A minibinder against the glycine cleavage protein GcvH

The target was GcvH, a glycine cleavage system protein from Syntrophomonadaceae. All structures and outcomes here were computed, and none was checked by experiment.

Target sequence: MYIPEELLYDKNNYWVKVMGEEVLIGLTEYGQSTTGDILYLELVPEDTVLPRGEQFGSIESGKWVGQLTAPVSGVVVERNRDIEASPRQVNAHPYEQGWLVRVKLIDPGELESLMGAADYTRWVEEQIRLDEEDEVAL

Starting design: SDFATEEERRELRELIREIRELAEKYMRPEYLPEMKRMLEILARDPEDSRLARKIYRILRSSLHDPEFRRVMRRFIRVLQRARRRNQ

Predicted complex (target, then binder):
Amino acid sequence: MYIPEELLYDKNNYWVKVMGEEVLIGLTEYGQSTTGDILYLELVPEDTVLPRGEQFGSIESGKWVGQLTAPVSGVVVERNRDIEASPRQVNAHPYEQGWLVRVKLIDPGELESLMGAADYTRWVEEQIRLDEEDEVAL
Amino acid sequence: SDFATEEERRELRELIREIRELAEKYMRPEYLPEMKRMLEILARDPEDSRLARKIYRILRSSLHDPEFRRVMRRFIRVLQRARRRNQ
């Protein structure tokens, strides 16, 4: 499993790349792998104000419909229009062409609550272990 | 059937109902009828491990996995309690 050292992460499997006052946001390799092939993506338009935890898009994958939820508060500066046309790029290149939105931060202090790569790796490994235990326990 | 008390079976059926409600909210419509059928079968025999594992694997692929995971872990704890008593 690939988890870039320079990014920040949350427990909803978003990665966050800090670029000064802006961040780039996408789904991690683990996040897209558990979700499966992405069939449909729709992202909120530029200039949308996003409070942390609120929806910034909709997604359909496998058997499920879901919402993309903001890992940090900000204003959408750019949405990835290429990914709306080709959602499978999120599966194929989650850290490169598969980015979702670029956001200007409203509250940079929120970055302090995100995990670094080492903490995210430990958390992912724990999730995999718990899933295996749950399956055995059934 | 062999392990759970009537109270435990009622609790398991309640948790299955919670899973159905989440599936109705988040599952794509074309897959919902089969999921509801599987949940109905499981409600009649909540100790059916093979069916429970099949359902669990489907739920784990949801973007709303934490909600499903919370209910499934409660389900598992009831089963584990019943099994320990009958060892």

The helical, 87-residue binder lay across two regions of the target. Its Y26, M27, L59, S62 and F68 gathered around target W64, while its R28 and L63 reached nearby strands. Its third and fourth helices met the target's acidic C-terminal helix, where binder arginines paired with D131, D134 and E135, and nonpolar side chains enclosed the terminal L138. Each mutant was compared with the parent sequence, meaning the best design up to that point.

1. The first mutant combined I58->F and H64->Q. Binder I58 had touched target K63 and hydrogen-bonded through its backbone to W64, while binder H64 lay against target G66. Predicted affinity decreased. F58 still met K63 and Q64 shifted to target T34, but binder positions 58 and 61 both lost their hydrogen bonds to W64, a plausible cost of either replacement.

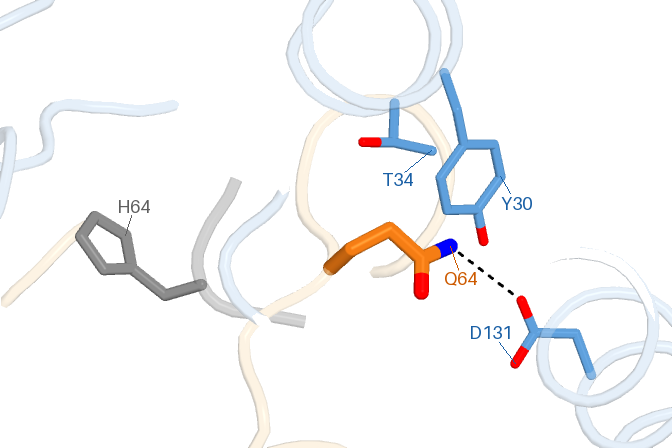
Binder H64->Q with target Y30, T34 and D131, the old binder laid onto the new pose; old side chains are gray, new ones orange and target residues blue. In every panel, a dashed line is a polar contact in that particular model; the discussion ignores those that don't recur across predictions.

2. Y31->V shortened a binder side chain that rested on target K63. Predicted affinity was essentially unchanged, and the parent was kept. Valine also reached K63, suggesting that this contact did not need a ring.

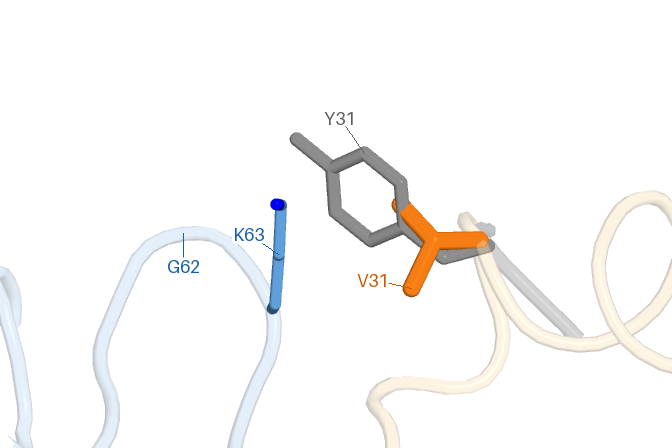
Binder Y31->V beside target G62 and K63.

3. L63->W enlarged a binder loop residue lying against target T35, I59 and G66. The mutant was a better predicted binder and became the parent. Tryptophan retained those neighbors and added target L27 and L68, so its broad ring probably filled a hydrophobic pocket that leucine had only partly occupied.

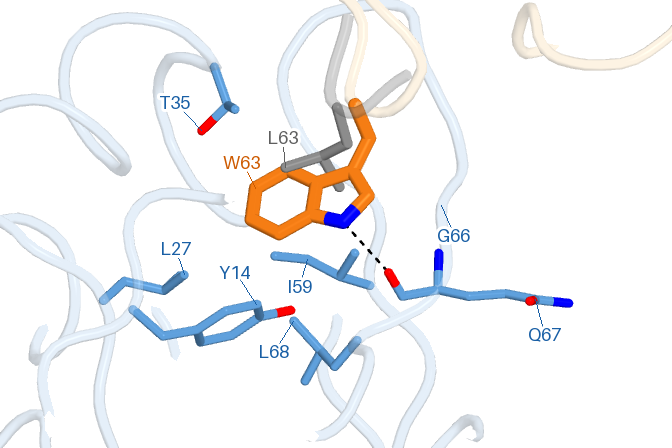
Binder L63->W among target Y14, L27, T35, I59, G66, Q67 and L68.

4. R57->Y and R73->Y replaced binder arginines that formed salt bridges with target E135 and D134, respectively; R73 also touched L130. Predicted affinity fell sharply. Y57 still leaned on E135, but Y73 only grazed D134. Removing positive charge opposite an acidic helix was the likely cause, although the two effects could not be separated.

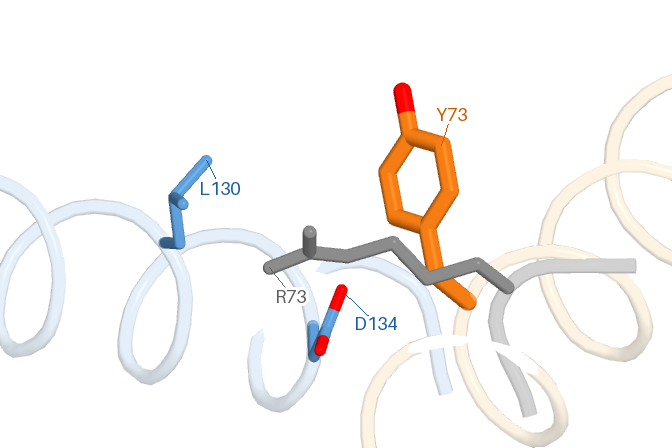
Binder R73->Y with target L130 and D134.

5. R83->Y altered the binder residue that hydrogen-bonded to the backbone of target A137. This was predicted to destabilize the complex greatly. Tyrosine found no lasting partner, and binder S49 and R53 also lost bonds to the target's terminal backbone. The long, charged arginine had probably helped hold that end in place.

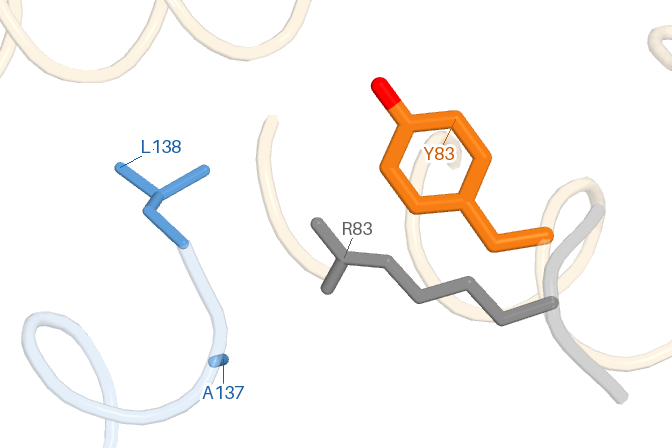
Binder R83->Y near target A137 and L138.

6. S61->N replaced the binder serine that hydrogen-bonded to target W64. The mutant was inferior by the score. Asparagine merely brushed target T34, T35 and W64, apparently giving up the serine's bond without forming another in this setting.

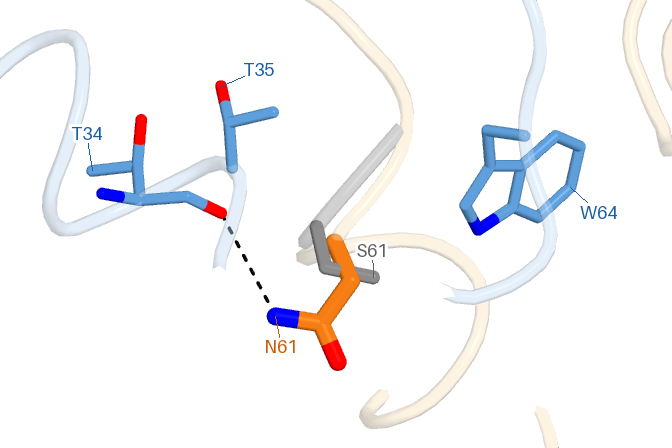
Binder S61->N with target T34, T35 and W64.

7. Y26->K was paired with R73->H. Binder Y26 had lain against target W64 and shared a backbone hydrogen bond with V65, while binder R73 paired with target D134. Predicted affinity was lower. K26 preserved both interactions, whereas H73 offered D134 a hydrogen bond in place of a salt bridge. The lost charge may have mattered, as may the lost aromatic ring.

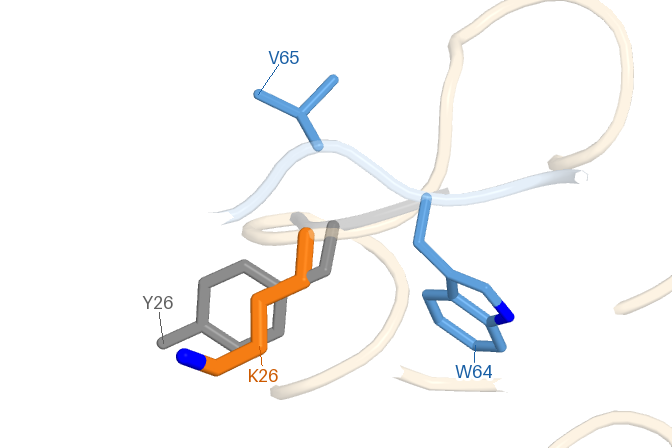
Binder Y26->K beside target W64 and V65.

8. Y31->F removed the hydroxyl from the binder ring touching target K63. The score hardly moved, and the parent was retained. Phenylalanine made the same contact; as with valine, nonpolar surface seemed sufficient.

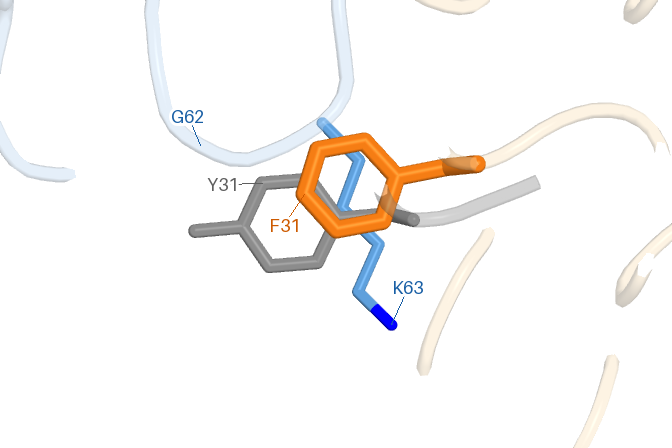
Binder Y31->F beside target G62 and K63.

9. R28->F and W63->I were introduced together. Binder R28 had formed a salt bridge with target E60 and hydrogen bonds to the backbone of G62 and K63; binder W63 occupied the pocket by target I59 and L68. The mutant was a far poorer predicted binder. The pose shifted, F28 settled on target S58 and V65, and I63 made no steady contact. Losing both anchors probably let the binder slide.

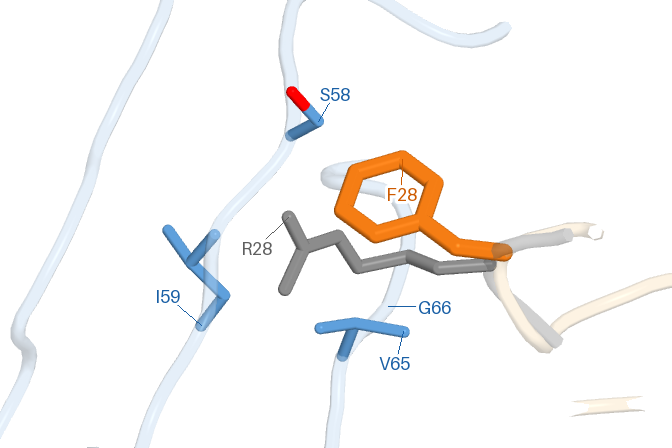
Binder R28->F with target S58, I59, V65 and G66, the old binder laid onto the new pose.

10. S61->D accompanied I76->V. Binder S61 had bonded to target W64, and binder I76 nestled against target D134 and L138. Predicted affinity decreased greatly. V76 kept both neighbors, while D61 scarcely reached target T34, T35 and W64. The lost bond, added negative charge near an acidic target and thinner packing could each have contributed.

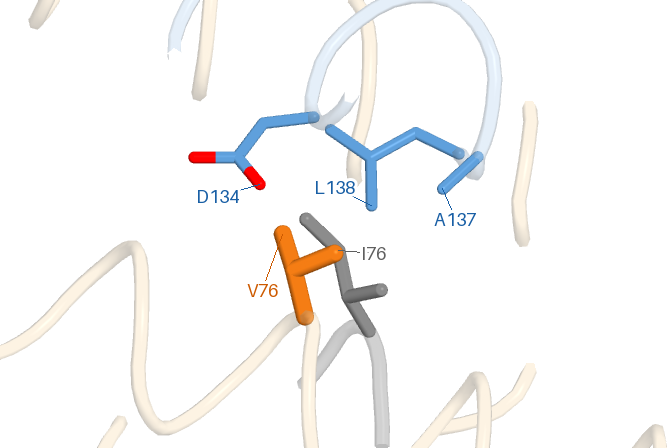
Binder I76->V with target D134, A137 and L138.

11. R60->H and S62->L changed the binder's salt bridge partner for target D131 and a small loop residue against target W64. The result was far inferior by the score. No reliable pose emerged, so new contacts could not be assigned. Charge loss and crowding near W64 were possible explanations.

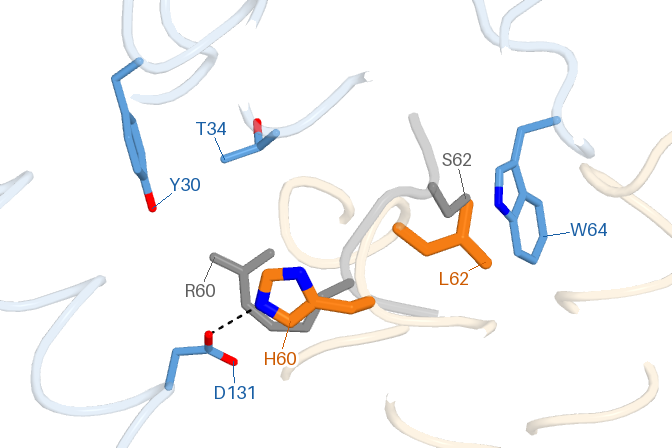
Binder R60->H and S62->L with target Y30, T34, W64 and D131.

12. R28->M was combined with I58->F, altering the binder residues that bonded to target E60, G62 and K63, and to target W64, respectively. Predicted affinity was much lower. M28 kept the backbone bond to K63 but lost the salt bridge and the G62 bond, and F58 again lacked the bond to W64. Methionine could apparently mimic arginine's shape but not its polar tip, though F58 may have shared the blame.

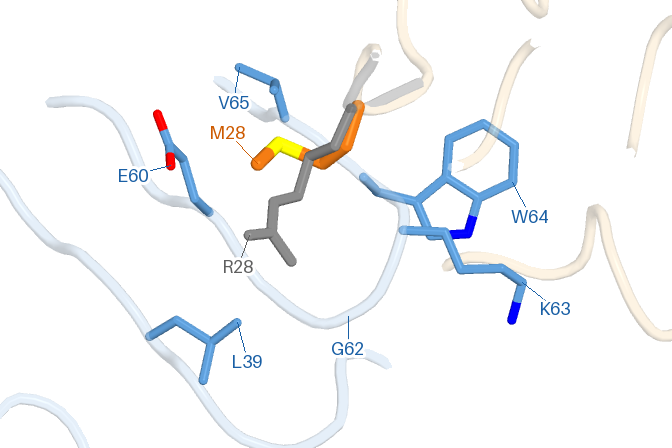
Binder R28->M with target L39, E60, G62, K63, W64 and V65.

13. F75->G removed a binder ring that lay against target L138. The replacement was predicted to destabilize the complex. Glycine made no steady contact, and binder M72 also parted from L138. The leucine's nonpolar cradle had probably opened, and glycine may also have weakened the helix.

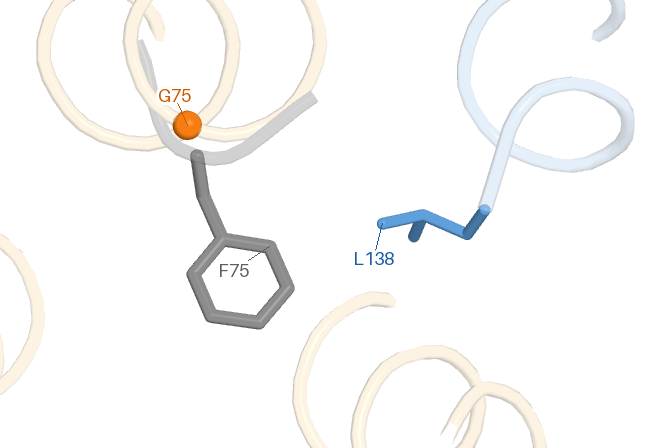
Binder F75->G near target L138.

14. S61->N returned, now with P66->Q. Binder S61 had bonded to target W64, whereas binder P66 had no steady target contact. Predicted affinity increased, and this mutant became the parent. N61 now hydrogen-bonded to the backbone of target T34, Q66 lightly touched target W123 and Q127, and binder W63 gained contact with target I38 and S61. Because N61 alone had scored lower, the gain required Q66, which was never tested alone. Removing proline perhaps let the neighboring loop settle differently.

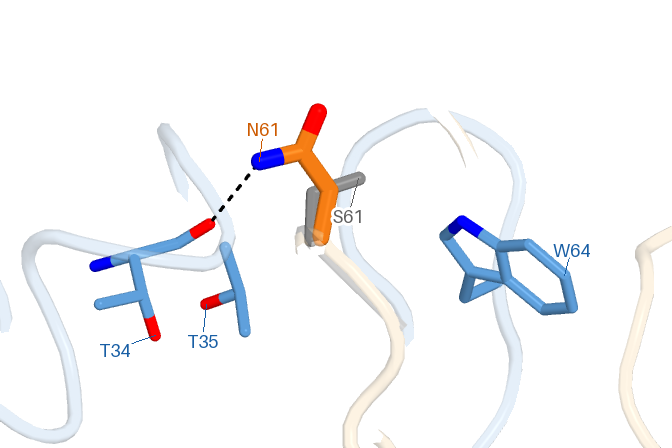
Binder S61->N shown with target T34, T35 and W64.

15. L79->A was joined by R83->H. Binder L79 had only grazed target L138, while binder R83 bonded to the backbone of A137 and L138. The mutant was a much poorer predicted binder. Neither new residue held a target contact, and binder S49 and A52 let go of L138. As with tyrosine at position 83, a loosened target terminus was a likely reason, though A79 may have added to it.

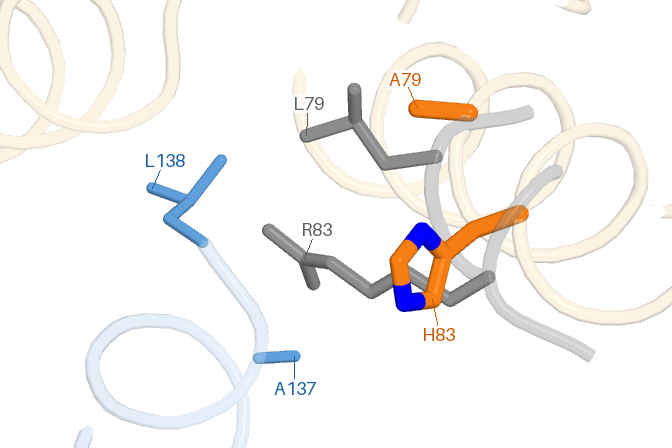
Binder R83->H and L79->A near target A137 and L138.

16. D65->Y replaced a binder aspartate that had no steady target partner. The mutant was superior by the score and was carried forward. Y65 hydrogen-bonded to target D131, and binder W63 gained contact with target Y14 and G31, although binder Y56 lost its hold on D134. Exchanging a negative charge for a hydrogen-bond donor probably suited this acidic surface.

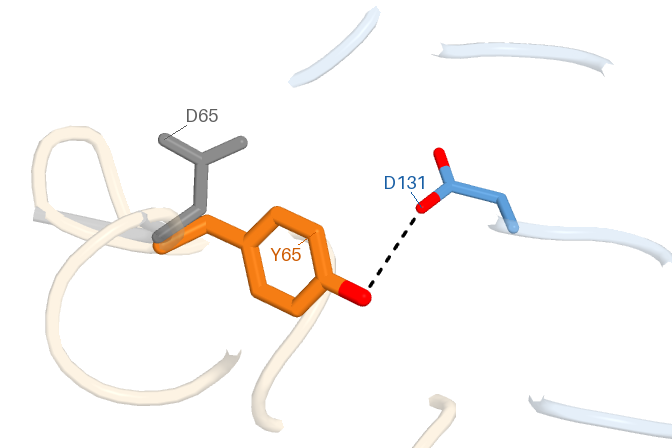
Binder D65->Y with target D131.

17. R28->Q and A52->L changed the binder's partner for target E60 and a small residue against target L138. Predicted affinity decreased, so the parent stood. Q28 retained the bonds to target G62 and K63 but not the salt bridge, and L52 still touched L138 while neighboring R53 rearranged. The missing charge fitted the other results at position 28, although that position was never changed alone.

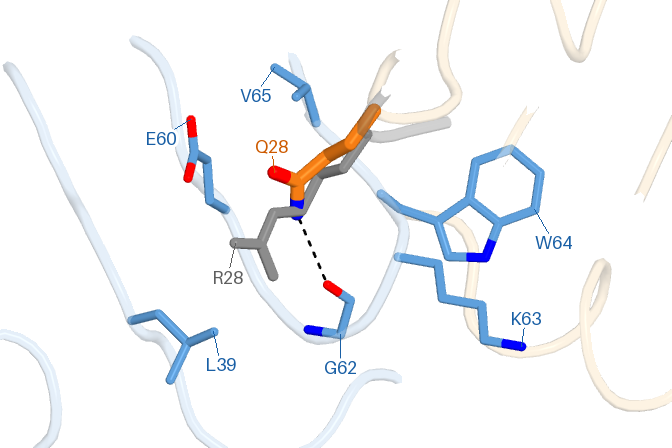
Binder R28->Q with target L39, E60, G62, K63, W64 and V65.

The best design was mutant 16, which carried S61->N, L63->W, D65->Y and P66->Q. It was a far better predicted binder than the start, with a confidently modelled interface.

Final sequence: SDFATEEERRELRELIREIRELAEKYMRPEYLPEMKRMLEILARDPEDSRLARKIYRILRNSWHYQEFRRVMRRFIRVLQRARRRNQ

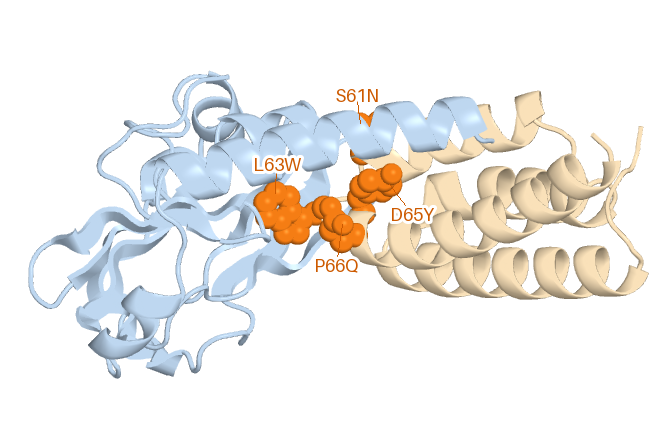
The final complex, with the target pale blue, the binder pale orange and side chains that differ from the start as orange spheres.

The predictions favored a large aromatic residue at binder position 63, filling the pocket lined by target L27, I59 and L68, and close packing around target W64. Opposite the acidic helix they favored tyrosine over aspartate at binder position 65 and, on evidence from paired replacements, arginines at 57, 60 and 73, with another at 28 for target E60. The target's terminus was best served by binder R83 bonding to its backbone and F75 covering L138. Binder position 31 tolerated valine or phenylalanine, while N61 was favored only alongside Q66. The changes to avoid were removing the interface arginines, stripping bulk from around target L138 and, less certainly, enlarging binder positions 58 or 62 or placing an acid at 61.